Client: A phenylalanine stands out at this site, at the end of a target helix and just before an arginine in a loop. The target is annotated as angiotensin-converting enzyme 2 from Musa, and may be one domain of it.

Here is its sequence: MGESSSSASYIRTVQHLIEQCLLFRMSKEECMEALAKHADIKSVITSTVWKELEKENGEFFQAYMKEQEEKAMEVEAAQRMQKILTELASKDYDKEE

The starting minibinder has 92 residues: GPPEFSEAFFDAYGLSPRQRRVLRALNRFRRAADRLEERSDDPERRLDLRALRDHRYPPAIAVVLSGDEEALDQEARTLEVMARILDARARR

Consultant: The structures here are models, so every effect on binding is a prediction, not a measurement. The starting design has no reliable placement on the target.

Client: What happens with L52V in the binder's third helix and Q74I in its fourth?

Consultant: Predicted binding is much stronger, and this candidate becomes the running best. The binder now has a definite pose, with V52 against the target's L23 and F24, and I74 against its S9, R12 and H16. Both new side chains are branched and nonpolar, which plausibly suits the leucine and phenylalanine in one spot and the carbon portions of polar residues in the other. Neither replacement can take the credit alone.

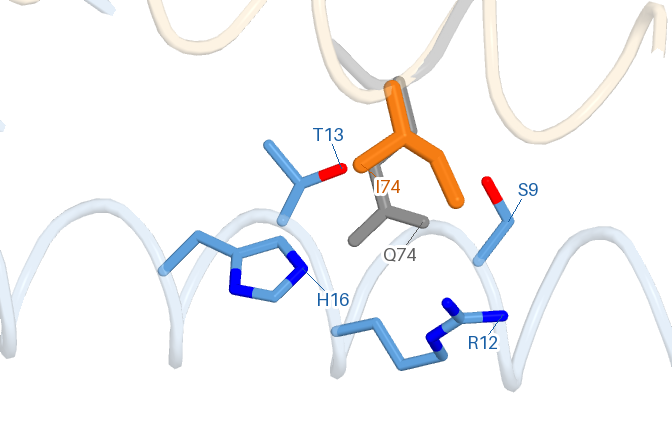
Q74I beside target S9, R12, T13 and H16, with the old side chain gray, the new one orange and the target's residues blue. Dashes in these pictures mark polar contacts in a single prediction; the description keeps to bonds found in a majority of the models.

Client: And R45K in the third helix, with L86F in the fourth?

Consultant: The modelled interaction gets much weaker. R45 hydrogen-bonds to the backbone of target F24 and lies against target R25 despite their like charges, whereas lysine holds no lasting contact. F86 still meets F24, as leucine does, but the binder's F29 and V52 lose that ring and its L36 reaches it. The bulkier F86 may disturb the packing there.

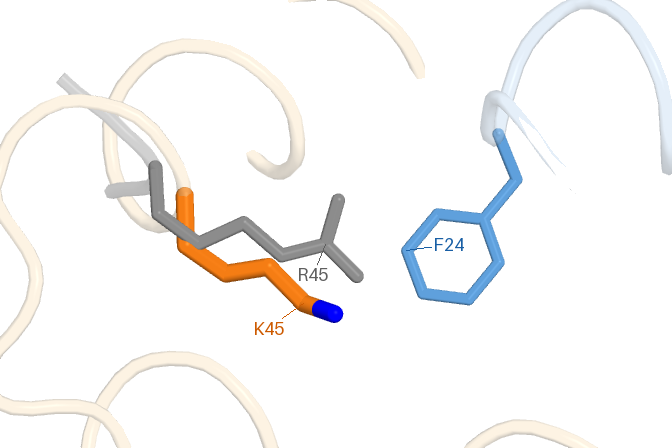
R45K near target F24, with the old binder overlaid on the new pose.

Client: What about D48S and H55N, both in the third helix?

Consultant: The pair is computed to be favorable and is carried into the running best. D48 gives up a salt bridge with target R25, which serine only grazes, and position 55 loses its faint touch on target L23. Meanwhile the binder's E44 takes over the bridge to R25, and its R56 gains a hydrogen bond to target Q20. The benefit may come from these neighbors.

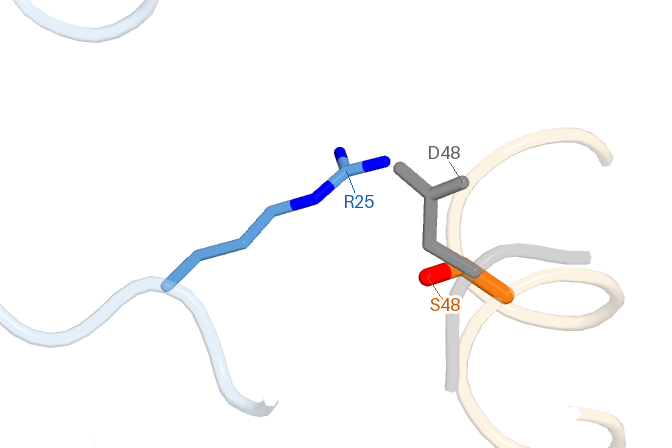
D48S beside target R25.

Client: How do V81P and R84V fare in the fourth helix?

Consultant: They are predicted to destabilize the complex severely, leaving no dependable pose. In the running best, V81 rests on target L17 and A39, while R84 lies along target H38 and hydrogen-bonds to its backbone. Proline tends to break a helix, and valine's side chain cannot make that bond, so either could contribute.

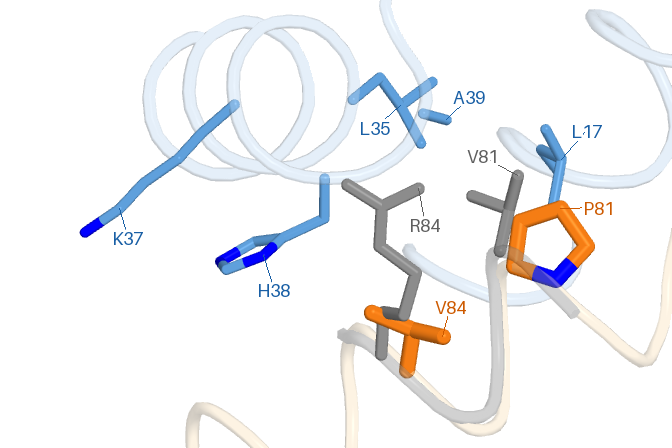
V81P and R84V near target L17, L35, K37, H38 and A39.

Client: Suppose the replacements are R45Q and, in the fourth helix, T78V.

Consultant: Predicted binding is about unchanged, so the running best stays. Valine covers target H16 and L17 as threonine does, while Q45 loses the backbone bond and just brushes F24. The pose moves: the binder's L36 and R89 reach F24, F29 leaves it, and the E44 bridge and R56 hydrogen bond go. Gains and losses may cancel.

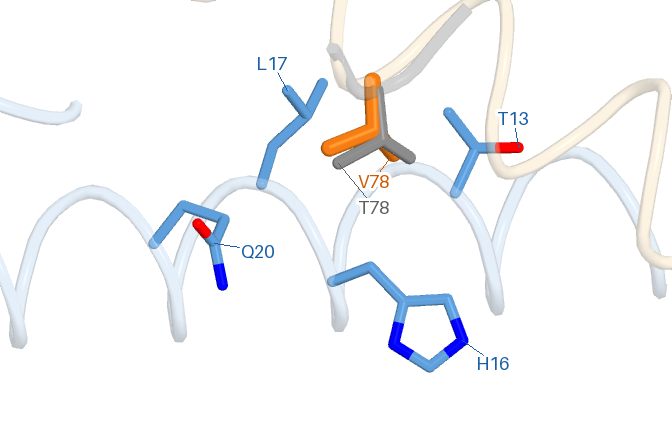
T78V among target T13, H16, L17 and Q20.

Client: What does R45N do alongside S48T?

Consultant: That candidate is inferior by the score. Asparagine, perhaps too short, keeps none of arginine's contacts with target F24 and R25, and the E44 bridge to R25 also disappears. Threonine at 48 only skims R25, much like serine, so it offers little in return.

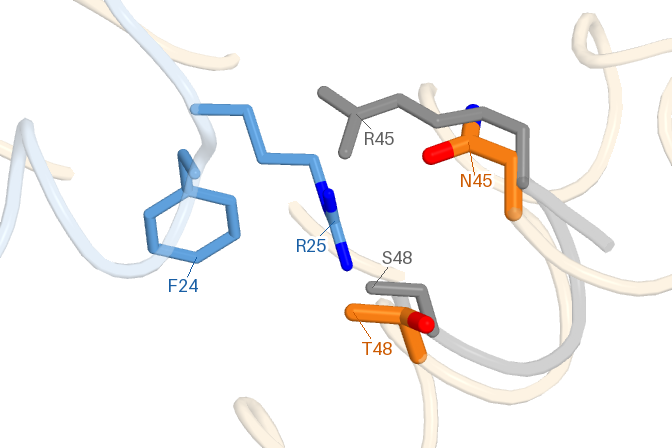
R45N and S48T near target F24 and R25.

Client: And I74Q together with L86F?

Consultant: Predicted binding is far weaker, and the binder no longer settles into a clear pose. I74 sits against target S9, R12 and T13 in the running best, and L86 against F24. Restoring the polar glutamine may weaken one end of the fourth helix's grip while phenylalanine crowds the other.

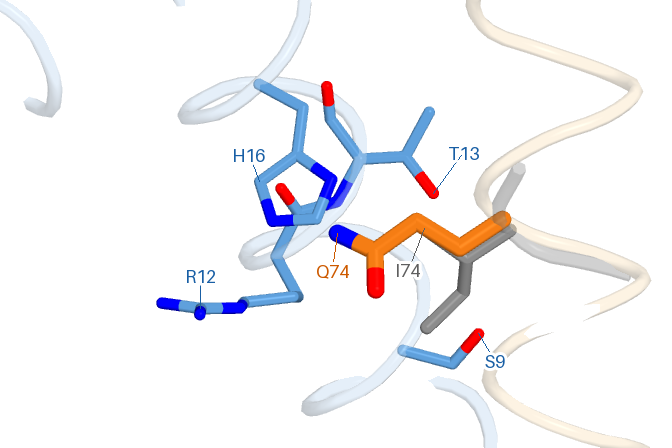
I74Q near target S9, R12, T13 and H16, with the variant overlaid on the earlier pose.

Client: What comes of changing the neighbors in the third helix, E44L and R45E?

Consultant: The modelled interaction gets weaker. Leucine cannot form a salt bridge with target R25 and hardly reaches it. Glutamate at 45 might look like a partner for R25, but it lies against F24 instead, without arginine's backbone bond. The pose shifts, and R56 loses its hydrogen bond to target Q20.

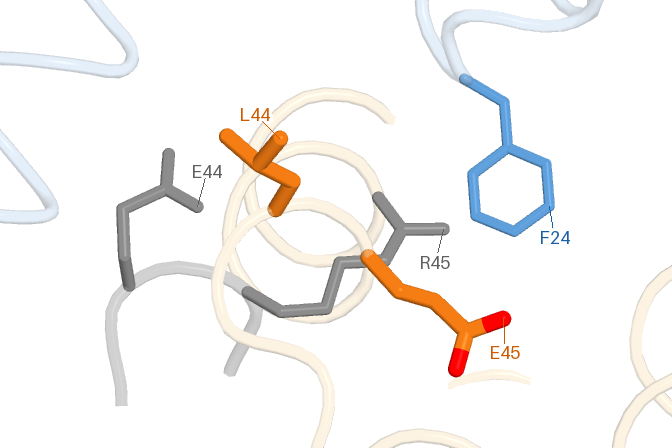
E44L and R45E near target F24, with the old binder overlaid on the new pose.

Client: How about E44K with L86V?

Consultant: The effect is computed to be roughly neutral, and the running best stands. K44 loses the bridge to target R25 and finds no stable partner. The smaller V86 still touches F24, and the binder's L36 joins it there. The bridge therefore seems dispensable, at least in this combination.

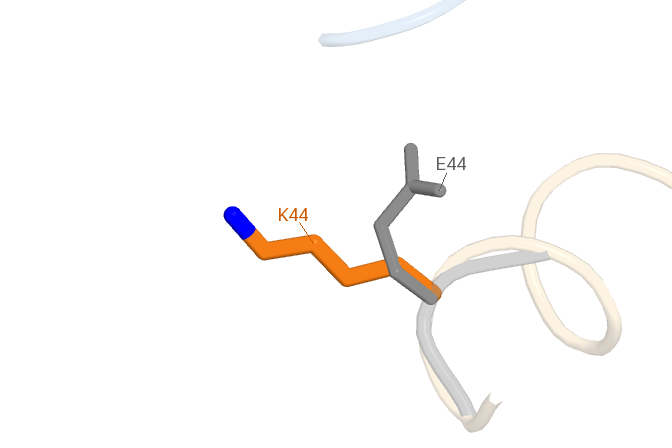
E44K, with the old binder overlaid on the new pose and no target residue close enough to draw.

Client: What of I85A and R89L, toward the end of the fourth helix?

Consultant: They are computed to be highly unfavorable, with no trustworthy pose. I85 normally fits among target M26, A34 and H38, and R89 also leans on M26. Alanine probably leaves that space underfilled, although the loss of the long, charged arginine may matter too.

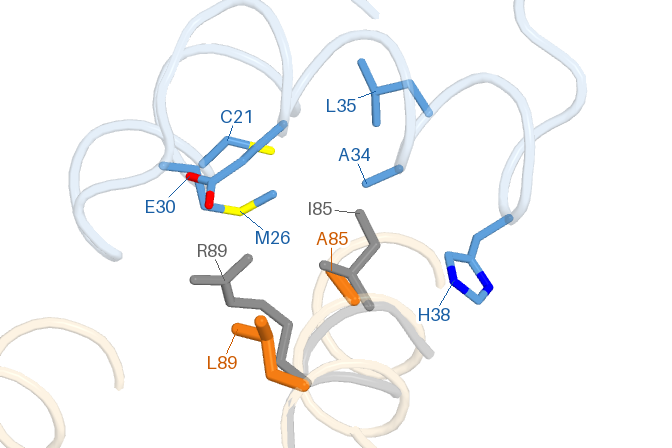
I85A and R89L near target M26, E30, A34 and H38, with the variant overlaid on the earlier pose.

Client: And R84K with I85F?

Consultant: This candidate is far inferior by the score, and its placement is uncertain. Lysine keeps the charge of R84 but may not reproduce its bond to the backbone of target H38. Phenylalanine is nonpolar like isoleucine, yet its broad ring may not fit among M26, A34 and H38.

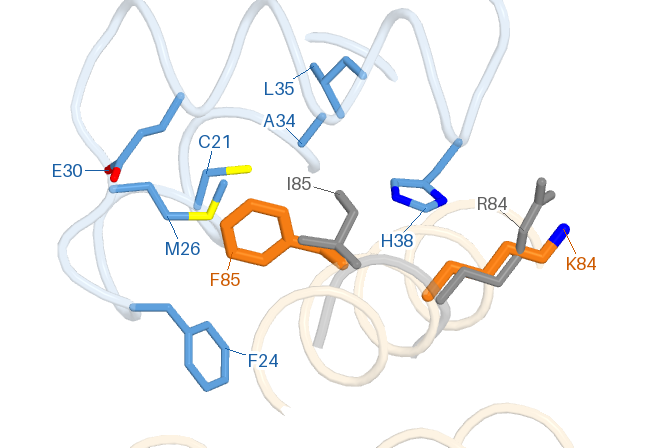
I85F and R84K near target F24, M26, A34 and H38, with the variant overlaid on the earlier pose.

Client: What happens with T78L and M82T, a turn apart in the fourth helix?

Consultant: The modelled interaction gets far weaker, and no convincing pose remains. In the running best, T78 meets target H16 and L17, and M82 stretches across L17, Q20, C21 and F24. A short, polar threonine is unlikely to cover methionine's ground, and leucine may be too large at 78.

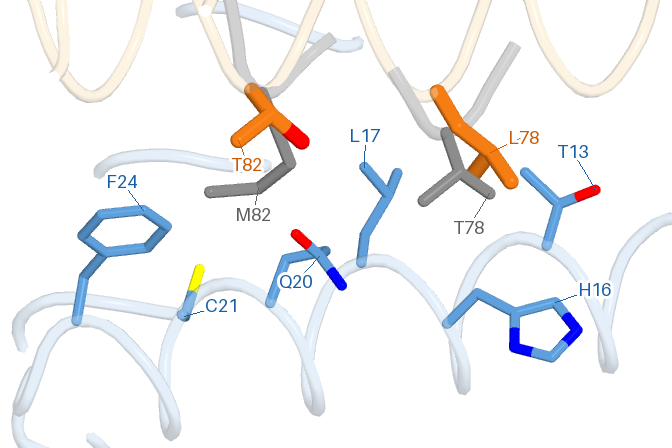
T78L and M82T near target H16, L17, Q20, C21 and F24.

Client: How does R45Q do when paired with L86K?

Consultant: The pair is predicted to destabilize the complex greatly. Q45 has no persistent contact, and the E44 bridge is lost. K86 still lies against target F24, but brings a charge to a nonpolar cluster, and the binder's F29 leaves the ring. Since R45Q is tolerated alongside T78V, suspicion falls on the lysine, without proof.

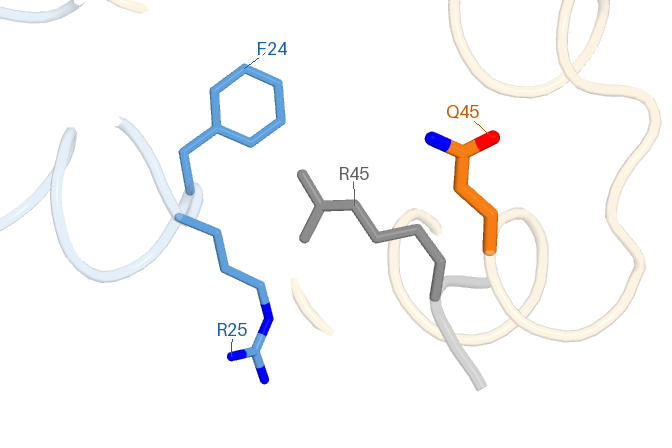
R45Q near target F24 and R25.

Client: And T78V with R84S?

Consultant: Predicted binding is stronger, and both replacements enter the running best. Valine has threonine's shape without its hydroxyl, keeping target H16 and L17 and adding T13. Serine stays against target H38 and hydrogen-bonds to it, where arginine bonds to its backbone. Either may help, and T78V's neutral result with R45Q does not separate them.

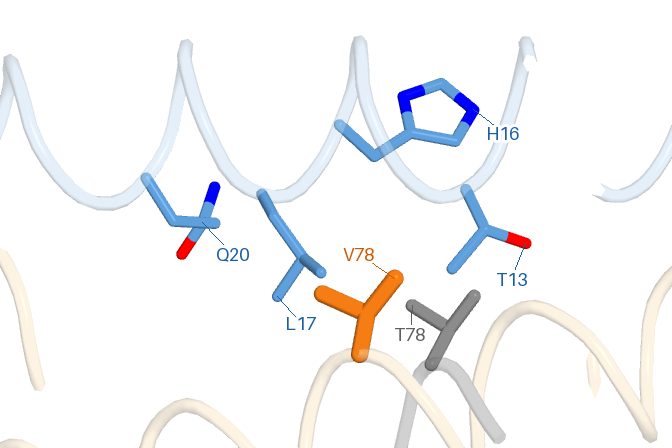
T78V beside target T13, H16, L17 and Q20.

Client: From there, what do E44A and V78I do?

Consultant: Predicted binding is much weaker. Alanine drops the bridge to target R25 and a contact with target A72. I78 keeps H16 and L17 but loses T13, while the binder's I74 leaves R12, M82 leaves C21 and R56 loses its bond to Q20. As the bridge can go harmlessly in the E44K candidate, the extra bulk at 78 is a plausible cause.

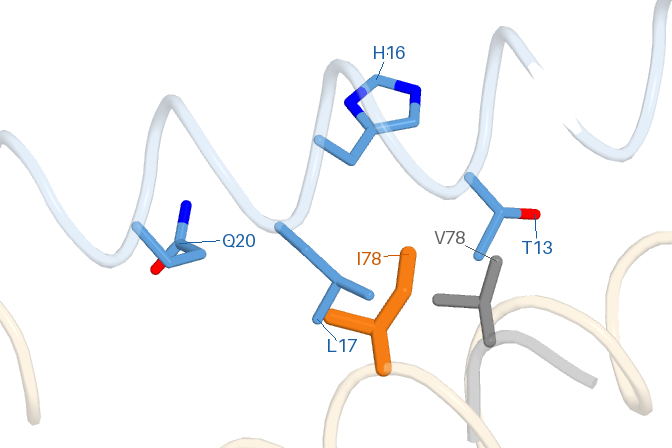
V78I beside target T13, H16, L17 and Q20.

Client: What about I74L with L86F?

Consultant: They are computed to be strongly unfavorable. Where isoleucine meets target S9 and R12, leucine meets R12, T13 and H16, and F86 stays on F24. The pose moves, giving the binder's R89 a salt bridge to target E30 but costing the E44 bridge, the R56 bond and F29's hold on F24. Every L86F candidate fares badly, though each carries another replacement.

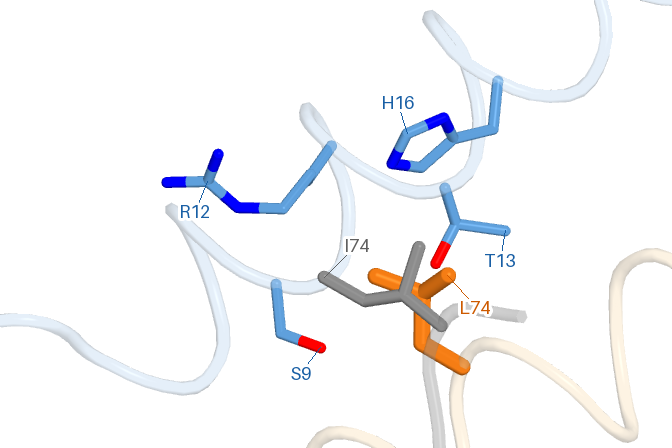
I74L beside target S9, R12, T13 and H16.

Client: And I74H with L86M?

Consultant: The result is markedly inferior by the score. Histidine keeps target R12, loses S9 and hydrogen-bonds to T13, while methionine retains leucine's contact with F24. The pose shifts, but these contacts do not explain so large a drop.

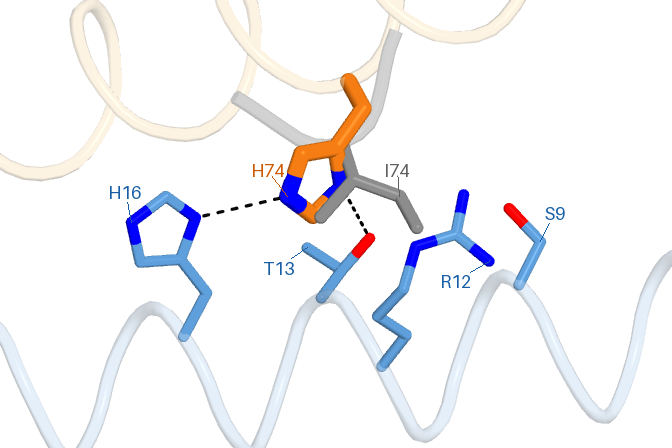
I74H beside target S9, R12, T13 and H16.

Client: How do V52I and L86P fare?

Consultant: The modelled interaction gets much weaker, and the binder has no credible pose. In the running best, V52 nestles against target L23 and F24, and L86 also meets F24. Proline probably distorts the fourth helix, and isoleucine may crowd position 52, where the starting design has the similarly sized leucine.

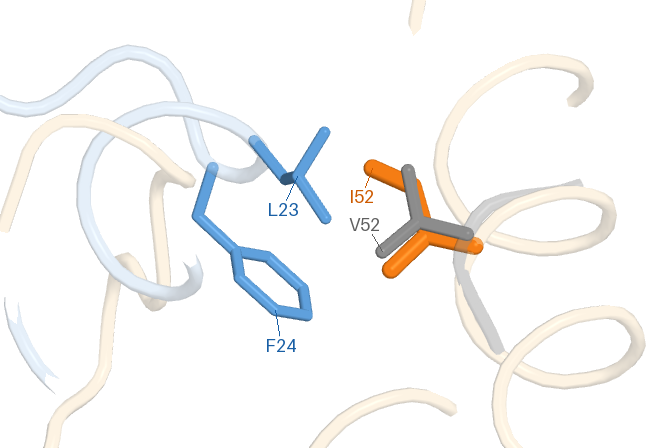
V52I near target L23 and F24, with the variant overlaid on the earlier pose.

Client: What about F29M in the second helix, with E44R?

Consultant: These are predicted to destabilize the complex. Methionine does not keep F29's contact with target F24, and the binder's M82 also leaves that ring, though L36, R45 and S48 reach it. R44 trades target R25 and A72 for a salt bridge with the target's E74. That bridge apparently fails to offset the losses, which include R56's bond to Q20.

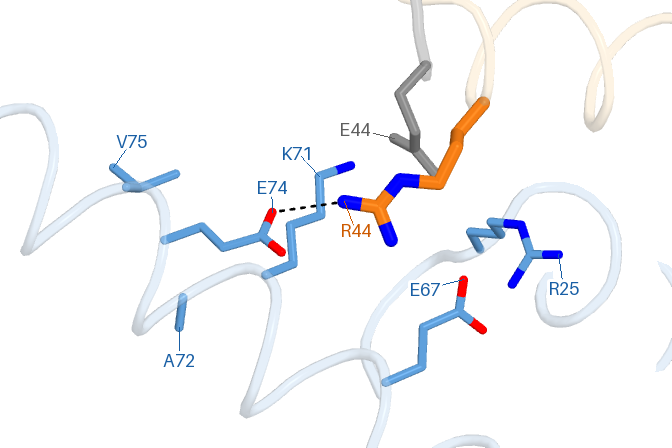
E44R near target R25, E67, K71, A72, E74 and V75.

Client: Which design is best overall?

Consultant: The one carrying L52V, Q74I, D48S, H55N, T78V and R84S. Its modelled interface is confident, and its predicted binding is far stronger than the start's.

Its sequence is: GPPEFSEAFFDAYGLSPRQRRVLRALNRFRRAADRLEERSDDPERRLSLRAVRDNRYPPAIAVVLSGDEEALDIEARVLEVMASILDARARR

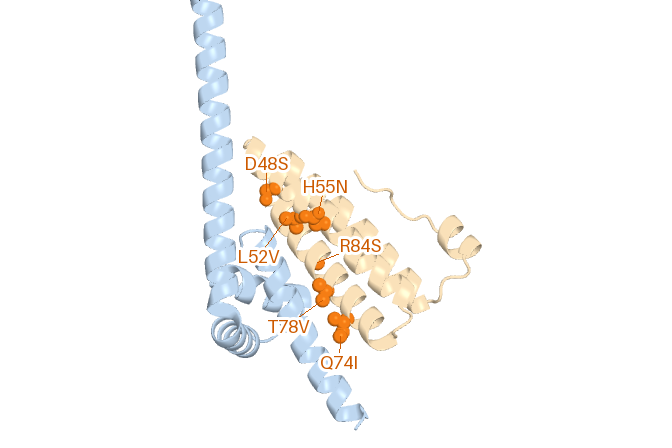
The final complex, with the target pale blue, the binder pale orange and side chains that differ from the start as orange spheres.

Client: So what does this target want from a binder?

Consultant: The predictions favor a nonpolar enclosure for target F24, made by the binder's F29, L49, V52, M82 and L86. They also favor a closely fitted stripe along the fourth helix: isoleucine at 74 against target S9 and R12, valine at 78 against T13, H16 and L17, valine at 81 against L17, H38 and A39, a long methionine at 82, and isoleucine at 85 among M26, A34 and H38.

At the edges, they favor hydrogen-bonding side chains, with S84 to target H38, R56 to Q20 and S48 to R25. E44's bridge to R25 seems optional, and no candidate replacing R45 improves on keeping it, despite its like charge.

They disfavor proline in the fourth helix, polar residues at 74, anything larger than valine at 78, a short polar residue at 82, a much smaller or larger one at 85, and a ring or charge at 86. Because the replacements come in pairs, each of these preferences remains an inference.